The starting design is a 120-residue nanobody modelled against a CdiI immunity protein domain-containing protein from Sphingomonadales, where it sits across a helical surface and an adjoining loop.

Target sequence: MTRATRQRRLNAEERWPHLYQFLGAYLHQDWPEDSGTPEAAVDLAIAEHSLEQRQAVARQWWNWNAVEGSNADPRPAINDGLGVEVWFDTPLEARQFMNLVYDRLVVSIRKEVKDWKP

Starting binder sequence: EVQLVESGGGLVQAGGSLRLSCAASGFTVSGSEMDWYRQAPGKQRVVVASILRGGITDYSNSVKGRFTISRDNAKNTVYLQMNSLKPEDTAVYYCAAMFISSGGDILYYWGQGTQVTVSS

The two are predicted to dock like this:
Amino acid sequence: MTRATRQRRLNAEERWPHLYQFLGAYLHQDWPEDSGTPEAAVDLAIAEHSLEQRQAVARQWWNWNAVEGSNADPRPAINDGLGVEVWFDTPLEARQFMNLVYDRLVVSIRKEVKDWKP
Amino acid sequence: EVQLVESGGGLVQAGGSLRLSCAASGFTVSGSEMDWYRQAPGKQRVVVASILRGGITDYSNSVKGRFTISRDNAKNTVYLQMNSLKPEDTAVYYCAAMFISSGGDILYYWGQGTQVTVSS
């Protein structure tokens, strides 16, 4: 792991610990064997996190998105920072993946908390 | 400045259809969650349909299968197609937006609403 990658990882863990753990634990290098697709890995992570944990992740997603997701190329923040081992061909594809993460979290929370907003 | 302007409401017979529009300005709908709420006389405003940032849609049980939310990013407009309308759908319908400000705050904006009246 390069010095730049290590620094991004430490920064992400300090600033967005719930988002970092949620994505890093399920989209690490073995996710194809565990889940088959990135979408299935996200769904598994959601199923294995409590309501309170999912709410915390969704709130940190917003904080992360304001700082990193708005960059012209968010891939270093996603891959190196959050430890997401998914190949993105373009910055747009990476942004679409993060939007999928947020959307699935919100849908899952709203099944339990009507009209929930972060 | 952020504005949401609803249109397309009116009087319709039960079983009929209406299409509501929500024209947005001051932000992009593709970067936002867009919701339709409704408020019946004497009741609280409740969400009936949402389209999330990534395009996932969600509906209340009372409208699921009858209403469809969609967006046209080129027109910066959100729609609510309402089919098989019932008298209990009578309400003021509000468009709402949730997005992040340049300062990192989550902001919520409402339109002024459009009246839908479904006669038996």

Residues are numbered sequentially along each chain, not by an antibody scheme. The binder's CDR2, from Leu52 to Ile56, lies around Asp103 on a target helix. In CDR3, Met98, Ile100 and Ile106 gather around target Trp62, while Tyr108 rests on target Lys117. In CDR1, Glu33 forms salt bridges with target Arg110 and Lys117, and Asp35 pairs with the same lysine.

All structures and effects described here come from computation rather than experiment. Each step makes a swap in the reference, meaning the best design so far.

The first step puts leucine in place of binder Ile100, which lies against target Trp62 and Ala66. Predicted affinity following the swap turns out higher. Leucine keeps both partners, although binder Arg53 and Met98 lose touch with Trp62, and Arg53 gives up its backbone hydrogen bond to target Asp103. The contacts do not explain the gain, but branching farther from the backbone may fit better. Leu100 is carried forward.

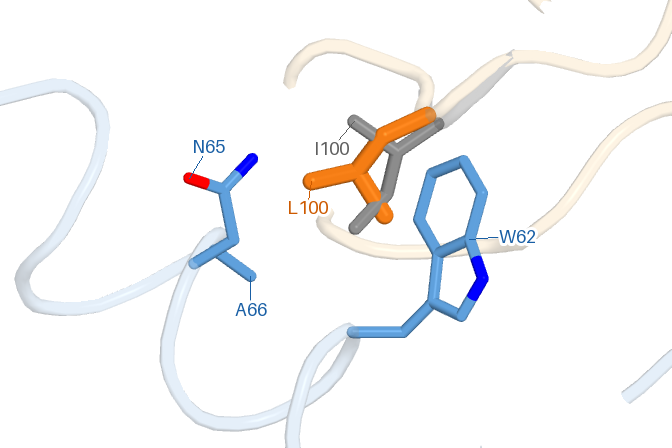
Leucine (orange) in place of binder Ile100 (gray), with target Trp62, Asn65 and Ala66 in blue. In every panel, a dashed line is a polar contact in that particular model; a bond that most other predictions lack is treated as absent in the text.

Next comes glutamate in place of binder Gly55, whose backbone hydrogen-bonds to target Asp103. Adding this side chain should make binding weaker. The bond survives, and binder Arg53 regains its own to Asp103, so the cost may lie in bringing like charges together or in losing glycine's flexibility.

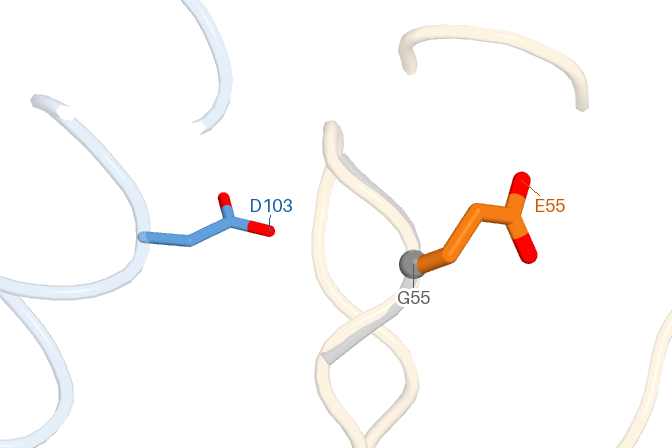
Glutamate in place of binder Gly55, beside target Asp103.

Serine is tried in place of binder Leu52, which rests on target Asp103 and Val106. The serine form is predicted to perform far worse than the reference. No reliable bound arrangement emerges. A small polar group probably cannot cover the valine as leucine does.

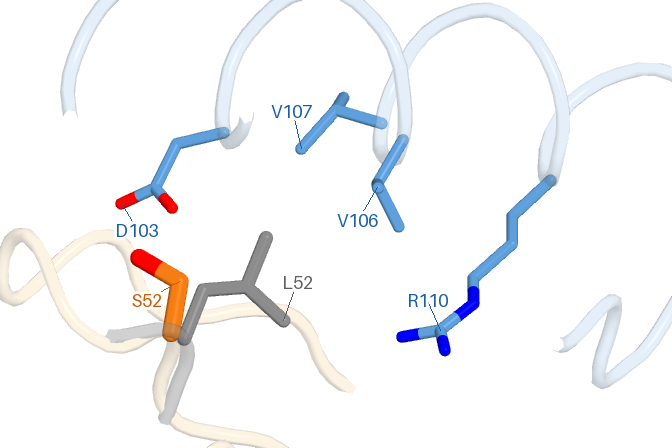
Serine in place of binder Leu52, overlaid on the reference pose with target Asp103, Val106, Val107 and Arg110.

Isoleucine in place of binder Gly55 returns to the backbone contact with target Asp103. In the model, this swap greatly weakens binding. Isoleucine only grazes the aspartate and the hydrogen bond is gone, although binder Arg53 recovers its own. A side chain branched so near the backbone may resist the shape this turn needs.

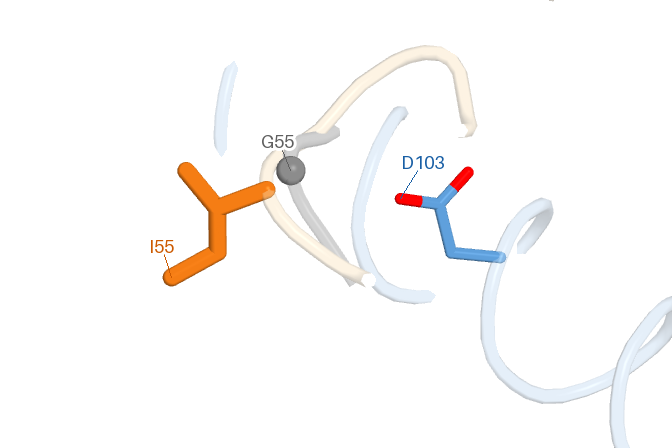
Isoleucine in place of binder Gly55, next to target Asp103.

Lysine goes in place of binder Arg53, which leans on target Trp61 and Tyr102 and hydrogen-bonds to Asn99. The swap is expected to leave binding about as it is. Lysine touches the same residues, trading the bond to Asn99 for a backbone bond to target Asp103. Either hydrocarbon stem seems able to serve the aromatic rings, and the reference keeps arginine.

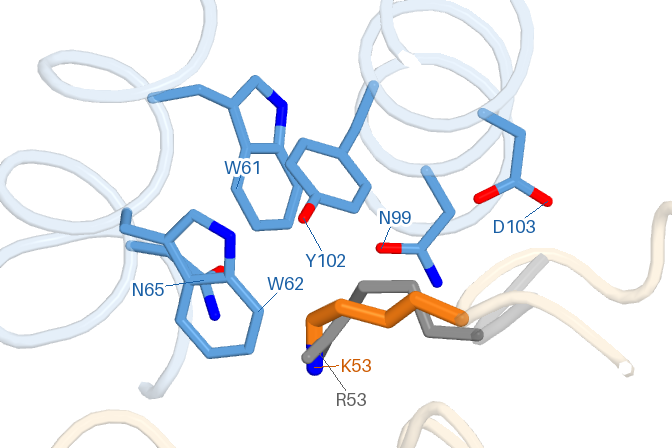
Lysine in place of binder Arg53, among target Trp61, Asn99, Tyr102 and Asp103.

The next swap is arginine in place of binder Ile56, which meets target Asp103 through both packing and a backbone hydrogen bond. Computed affinity turns out far lower. The model cannot place this variant with confidence. Although an aspartate is close by, a long charged chain is apparently a poor substitute for compact nonpolar packing.

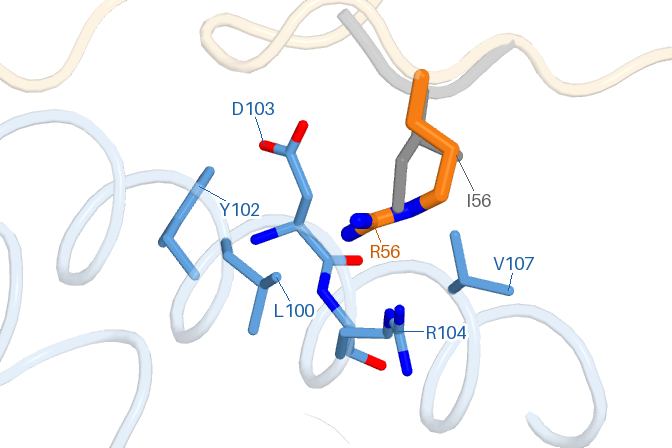
Arginine in place of binder Ile56, overlaid on the reference pose near target Asp103, Arg104 and Val107.

Glycine in place of binder Ile56 removes the side chain that lies against target Asp103. This should make binding much weaker. Again the pose is uncertain. Glycine can still offer a backbone hydrogen bond, which suggests that isoleucine's bulk matters, either as packing surface or as a brace for a loop already rich in glycine.

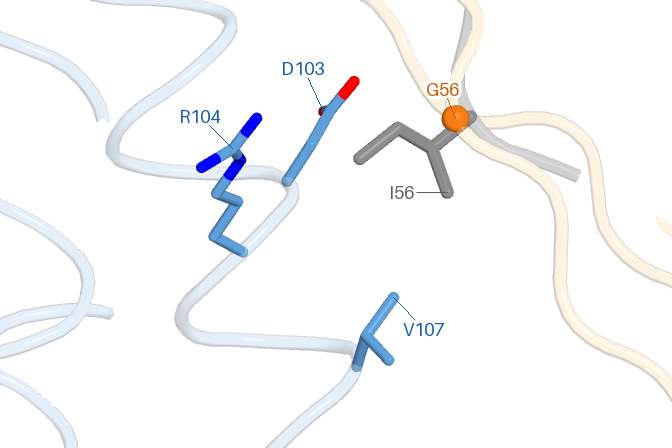
Glycine in place of binder Ile56, with target Asp103, Arg104 and Val107.

Histidine in place of binder Leu52 changes the group facing target Asp103 and Val106. Against the target, this form is modelled as performing far worse than the reference. It yields no dependable structure. Taken with serine, the result suggests that size alone is insufficient and that the site prefers leucine's aliphatic character and shape.

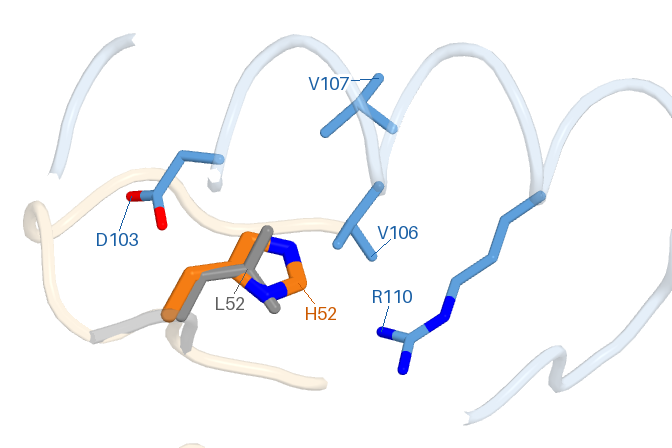
Histidine in place of binder Leu52, overlaid on the reference pose with target Asp103, Val106, Val107 and Arg110.

In CDR3, histidine goes in place of Tyr108, whose ring lies along target Lys117. The swap weakens predicted binding. Histidine makes no lasting contact with the target, probably because its smaller, more polar ring is less able to reach and cover the lysine's stem.

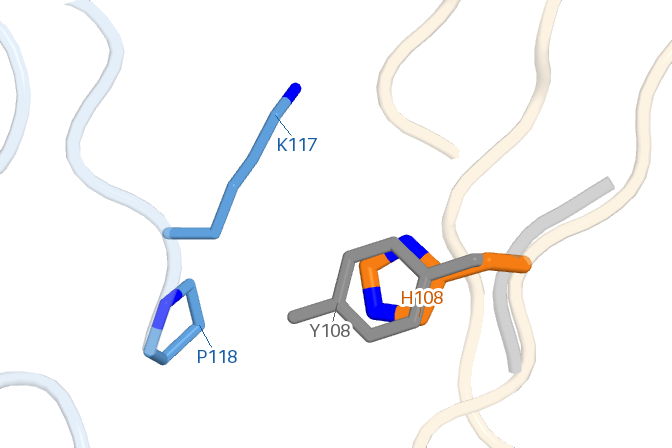
Histidine in place of binder Tyr108, near target Lys117 and Pro118.

Proline is put in place of binder Arg53, the residue that touches target Trp61 and Tyr102 and hydrogen-bonds to Asn99. This is expected to improve binding greatly. Proline keeps the aromatic contacts without the hydrogen bond. Elsewhere, binder Met98 returns to target Trp62 and binder Leu100 reaches target Asn65, while framework Val47 leaves target Asp115. Proline's ring plausibly suits the aromatic surface and fixes the CDR2 turn in a way that neither arginine nor lysine can. The reference now carries Pro53 and Leu100.

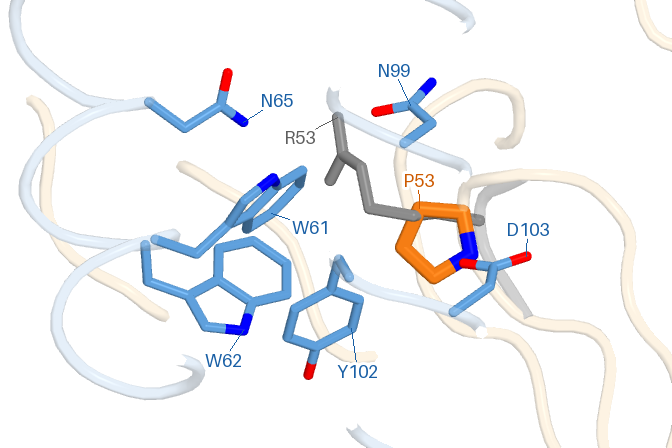
Proline in place of binder Arg53, among target Trp61, Trp62, Asn99 and Tyr102.

In CDR1, aspartate goes in place of Gly31, which only brushes target Trp62. Predicted affinity after this swap comes out lower. Aspartate makes glancing contact with target Trp62 and Asn65. Binder Leu100 loses Asn65, while binder Pro53 and Ile106 pick up target Asn99 and Pro118, respectively. These mixed shifts give no clear cause, though a charge without a partner at the rim may be costly.

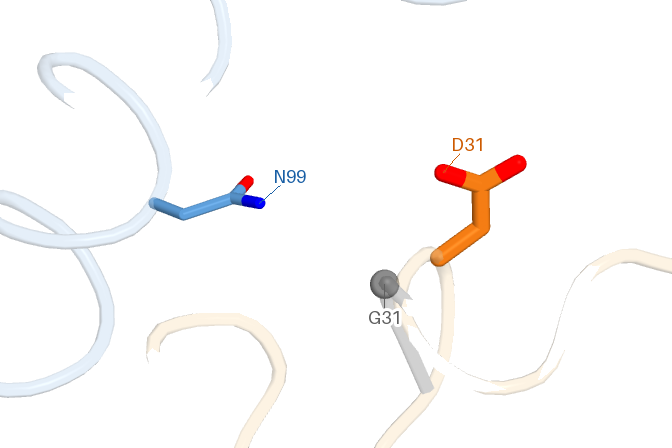
Aspartate in place of binder Gly31, shown with target Asn99.

Leucine is tried in place of binder Ile106, which in the current reference rests on target Trp62. The change should make binding tighter. Leucine spans target Trp62 and Pro118, and binder Pro53 now meets Trp62 as well. Since the two side chains are isomers, the benefit probably comes from shape, with leucine better filling the space between the target's helix and loop. Leu106 joins Pro53 and Leu100 in the reference.

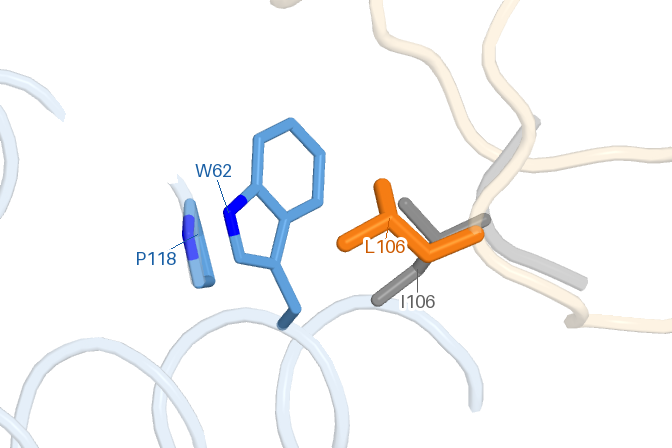
Leucine in place of binder Ile106, with target Trp62 and Pro118.

Asparagine in place of binder Gly54 alters another residue whose backbone hydrogen-bonds to target Asp103. The asparagine form is predicted to fare far worse than the reference. Its position on the target is unresolved. The turn may need backbone angles that come most easily to glycine, or may have no room for a side chain.

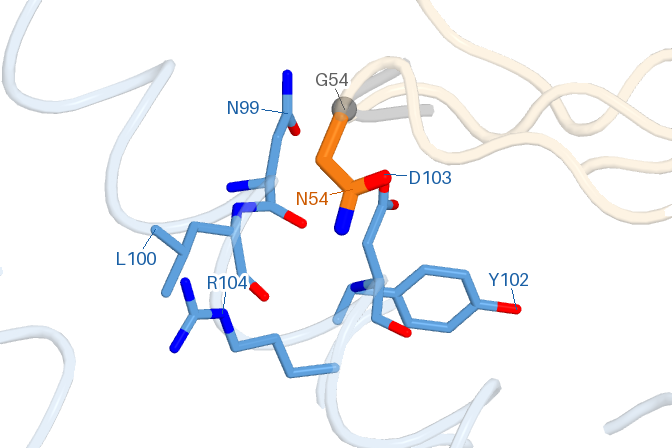
Asparagine in place of binder Gly54, overlaid on the reference pose near target Asn99, Leu100 and Asp103.

Serine in place of binder Gly54 brings a smaller side chain to the same contact with target Asp103. This sharply weakens modelled binding. No trustworthy pose results here either. That even serine is so costly supports the inference that this position needs glycine itself.

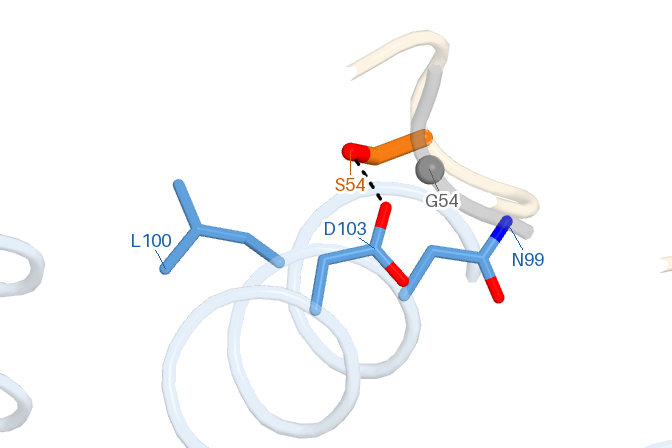
Serine in place of binder Gly54, with target Asn99, Leu100 and Asp103.

Phenylalanine goes in place of binder Leu100, which now touches target Trp62, Asn65 and Ala66. The swap is expected to weaken binding considerably. The ring retains Trp62 and Ala66 but loses Asn65. That seems too little to explain so large a drop, and a broad, rigid ring may simply sit poorly against this part of the helix.

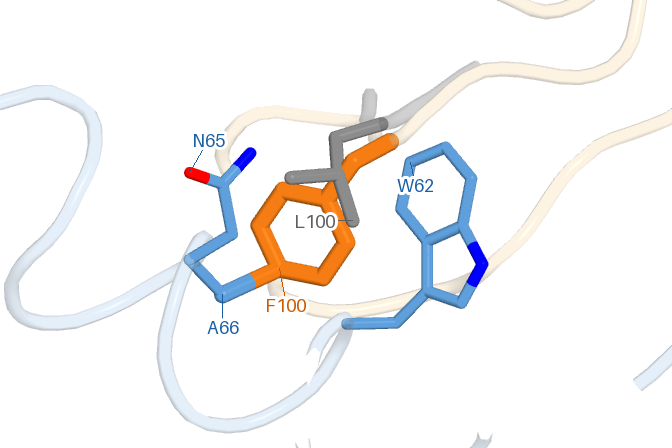
Phenylalanine in place of binder Leu100, beside target Trp62, Asn65 and Ala66.

Another step puts phenylalanine in place of binder Glu33, the salt-bridge partner of target Arg110 and Lys117. Computed affinity turns out much lower. The ring lies against target Trp62, Tyr102, Arg110 and Lys117, while binder Asp58 gains a salt bridge to Arg110 and binder Tyr108 a hydrogen bond to Lys117. These additions apparently cannot repay the loss of a carboxylate placed between the positive charges.

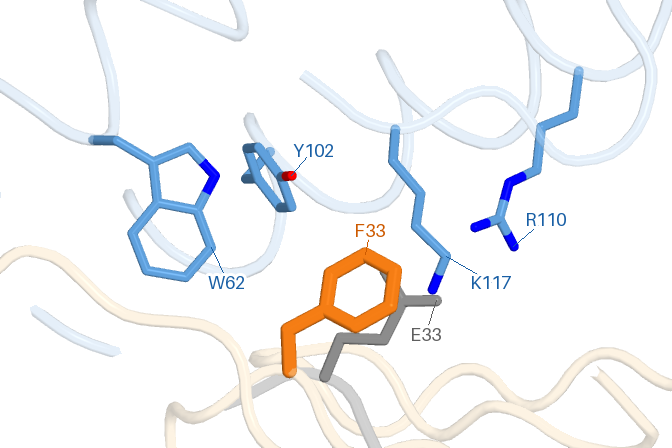
Phenylalanine in place of binder Glu33, among target Trp62, Tyr102, Arg110 and Lys117.

Glutamine in place of binder Leu100 brings an amide to the contact with target Trp62, Asn65 and Ala66. It should make little difference to binding. Glutamine stays against Trp62 and Ala66 and hydrogen-bonds to Asn65 and the backbone of Trp62. The new bonds may just offset the cost of taking the amide out of water, and leucine stays in the reference.

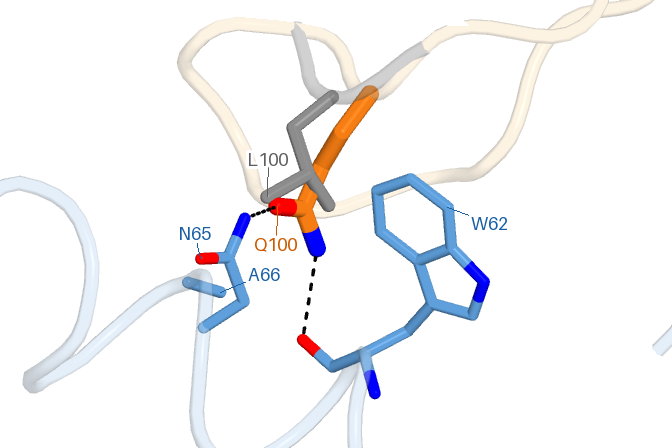
Glutamine in place of binder Leu100, with target Trp62, Asn65 and Ala66.

Tyrosine is tried in place of binder Glu33, again replacing the acid that pairs with target Arg110 and Lys117. In the prediction, the tyrosine form performs far worse than the reference. The model settles on no convincing complex. As with phenylalanine, the likely cause is lost charge together with added bulk, which a hydroxyl group does not remedy.

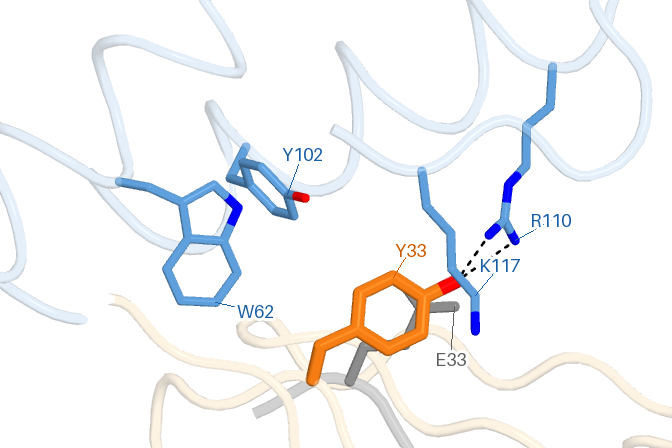
Tyrosine in place of binder Glu33, among target Trp62, Tyr102, Arg110 and Lys117.

The best design of the series has proline in place of Arg53, leucine in place of Ile100 and leucine in place of Ile106. It is predicted to bind far better than the starting design, and its interface is modelled with confidence.

Final binder sequence: EVQLVESGGGLVQAGGSLRLSCAASGFTVSGSEMDWYRQAPGKQRVVVASILPGGITDYSNSVKGRFTISRDNAKNTVYLQMNSLKPEDTAVYYCAAMFLSSGGDLLYYWGQGTQVTVSS

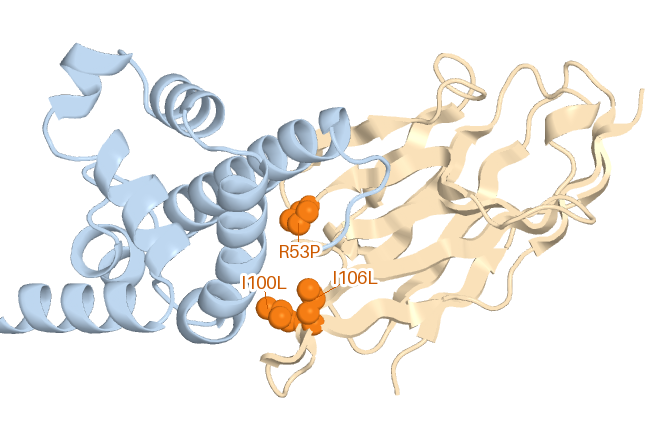
The whole final complex, with the target in pale blue, the binder in pale orange and the side chains that differ from the start as orange spheres.

For this target, the predictions favor a compact CDR2 turn that offers the backbone of Gly54, Gly55 and Ile56 to target Asp103. They prefer proline at binder position 53, against target Trp61, Trp62 and Tyr102, and aliphatic side chains at 52 and 56. In CDR3 they favor medium-sized nonpolar groups around target Trp62, with leucines at 100 and 106 beside the unvaried Met98, although glutamine serves about as well at 100. The target's Arg110 and Lys117 are best met by binder Glu33, with the unvaried Asp35 and the ring of Tyr108 also engaging the lysine.

On the binder, the predictions argue against adding side chains at 54 or 55, putting small or polar residues at 52 or 56, and placing aromatic rings at 33 or 100. They also disfavor aspartate at 31 and histidine at 108. Throughout, the modelled gains appear to come from refining shape while preserving the charge pairs and the turn around target Asp103.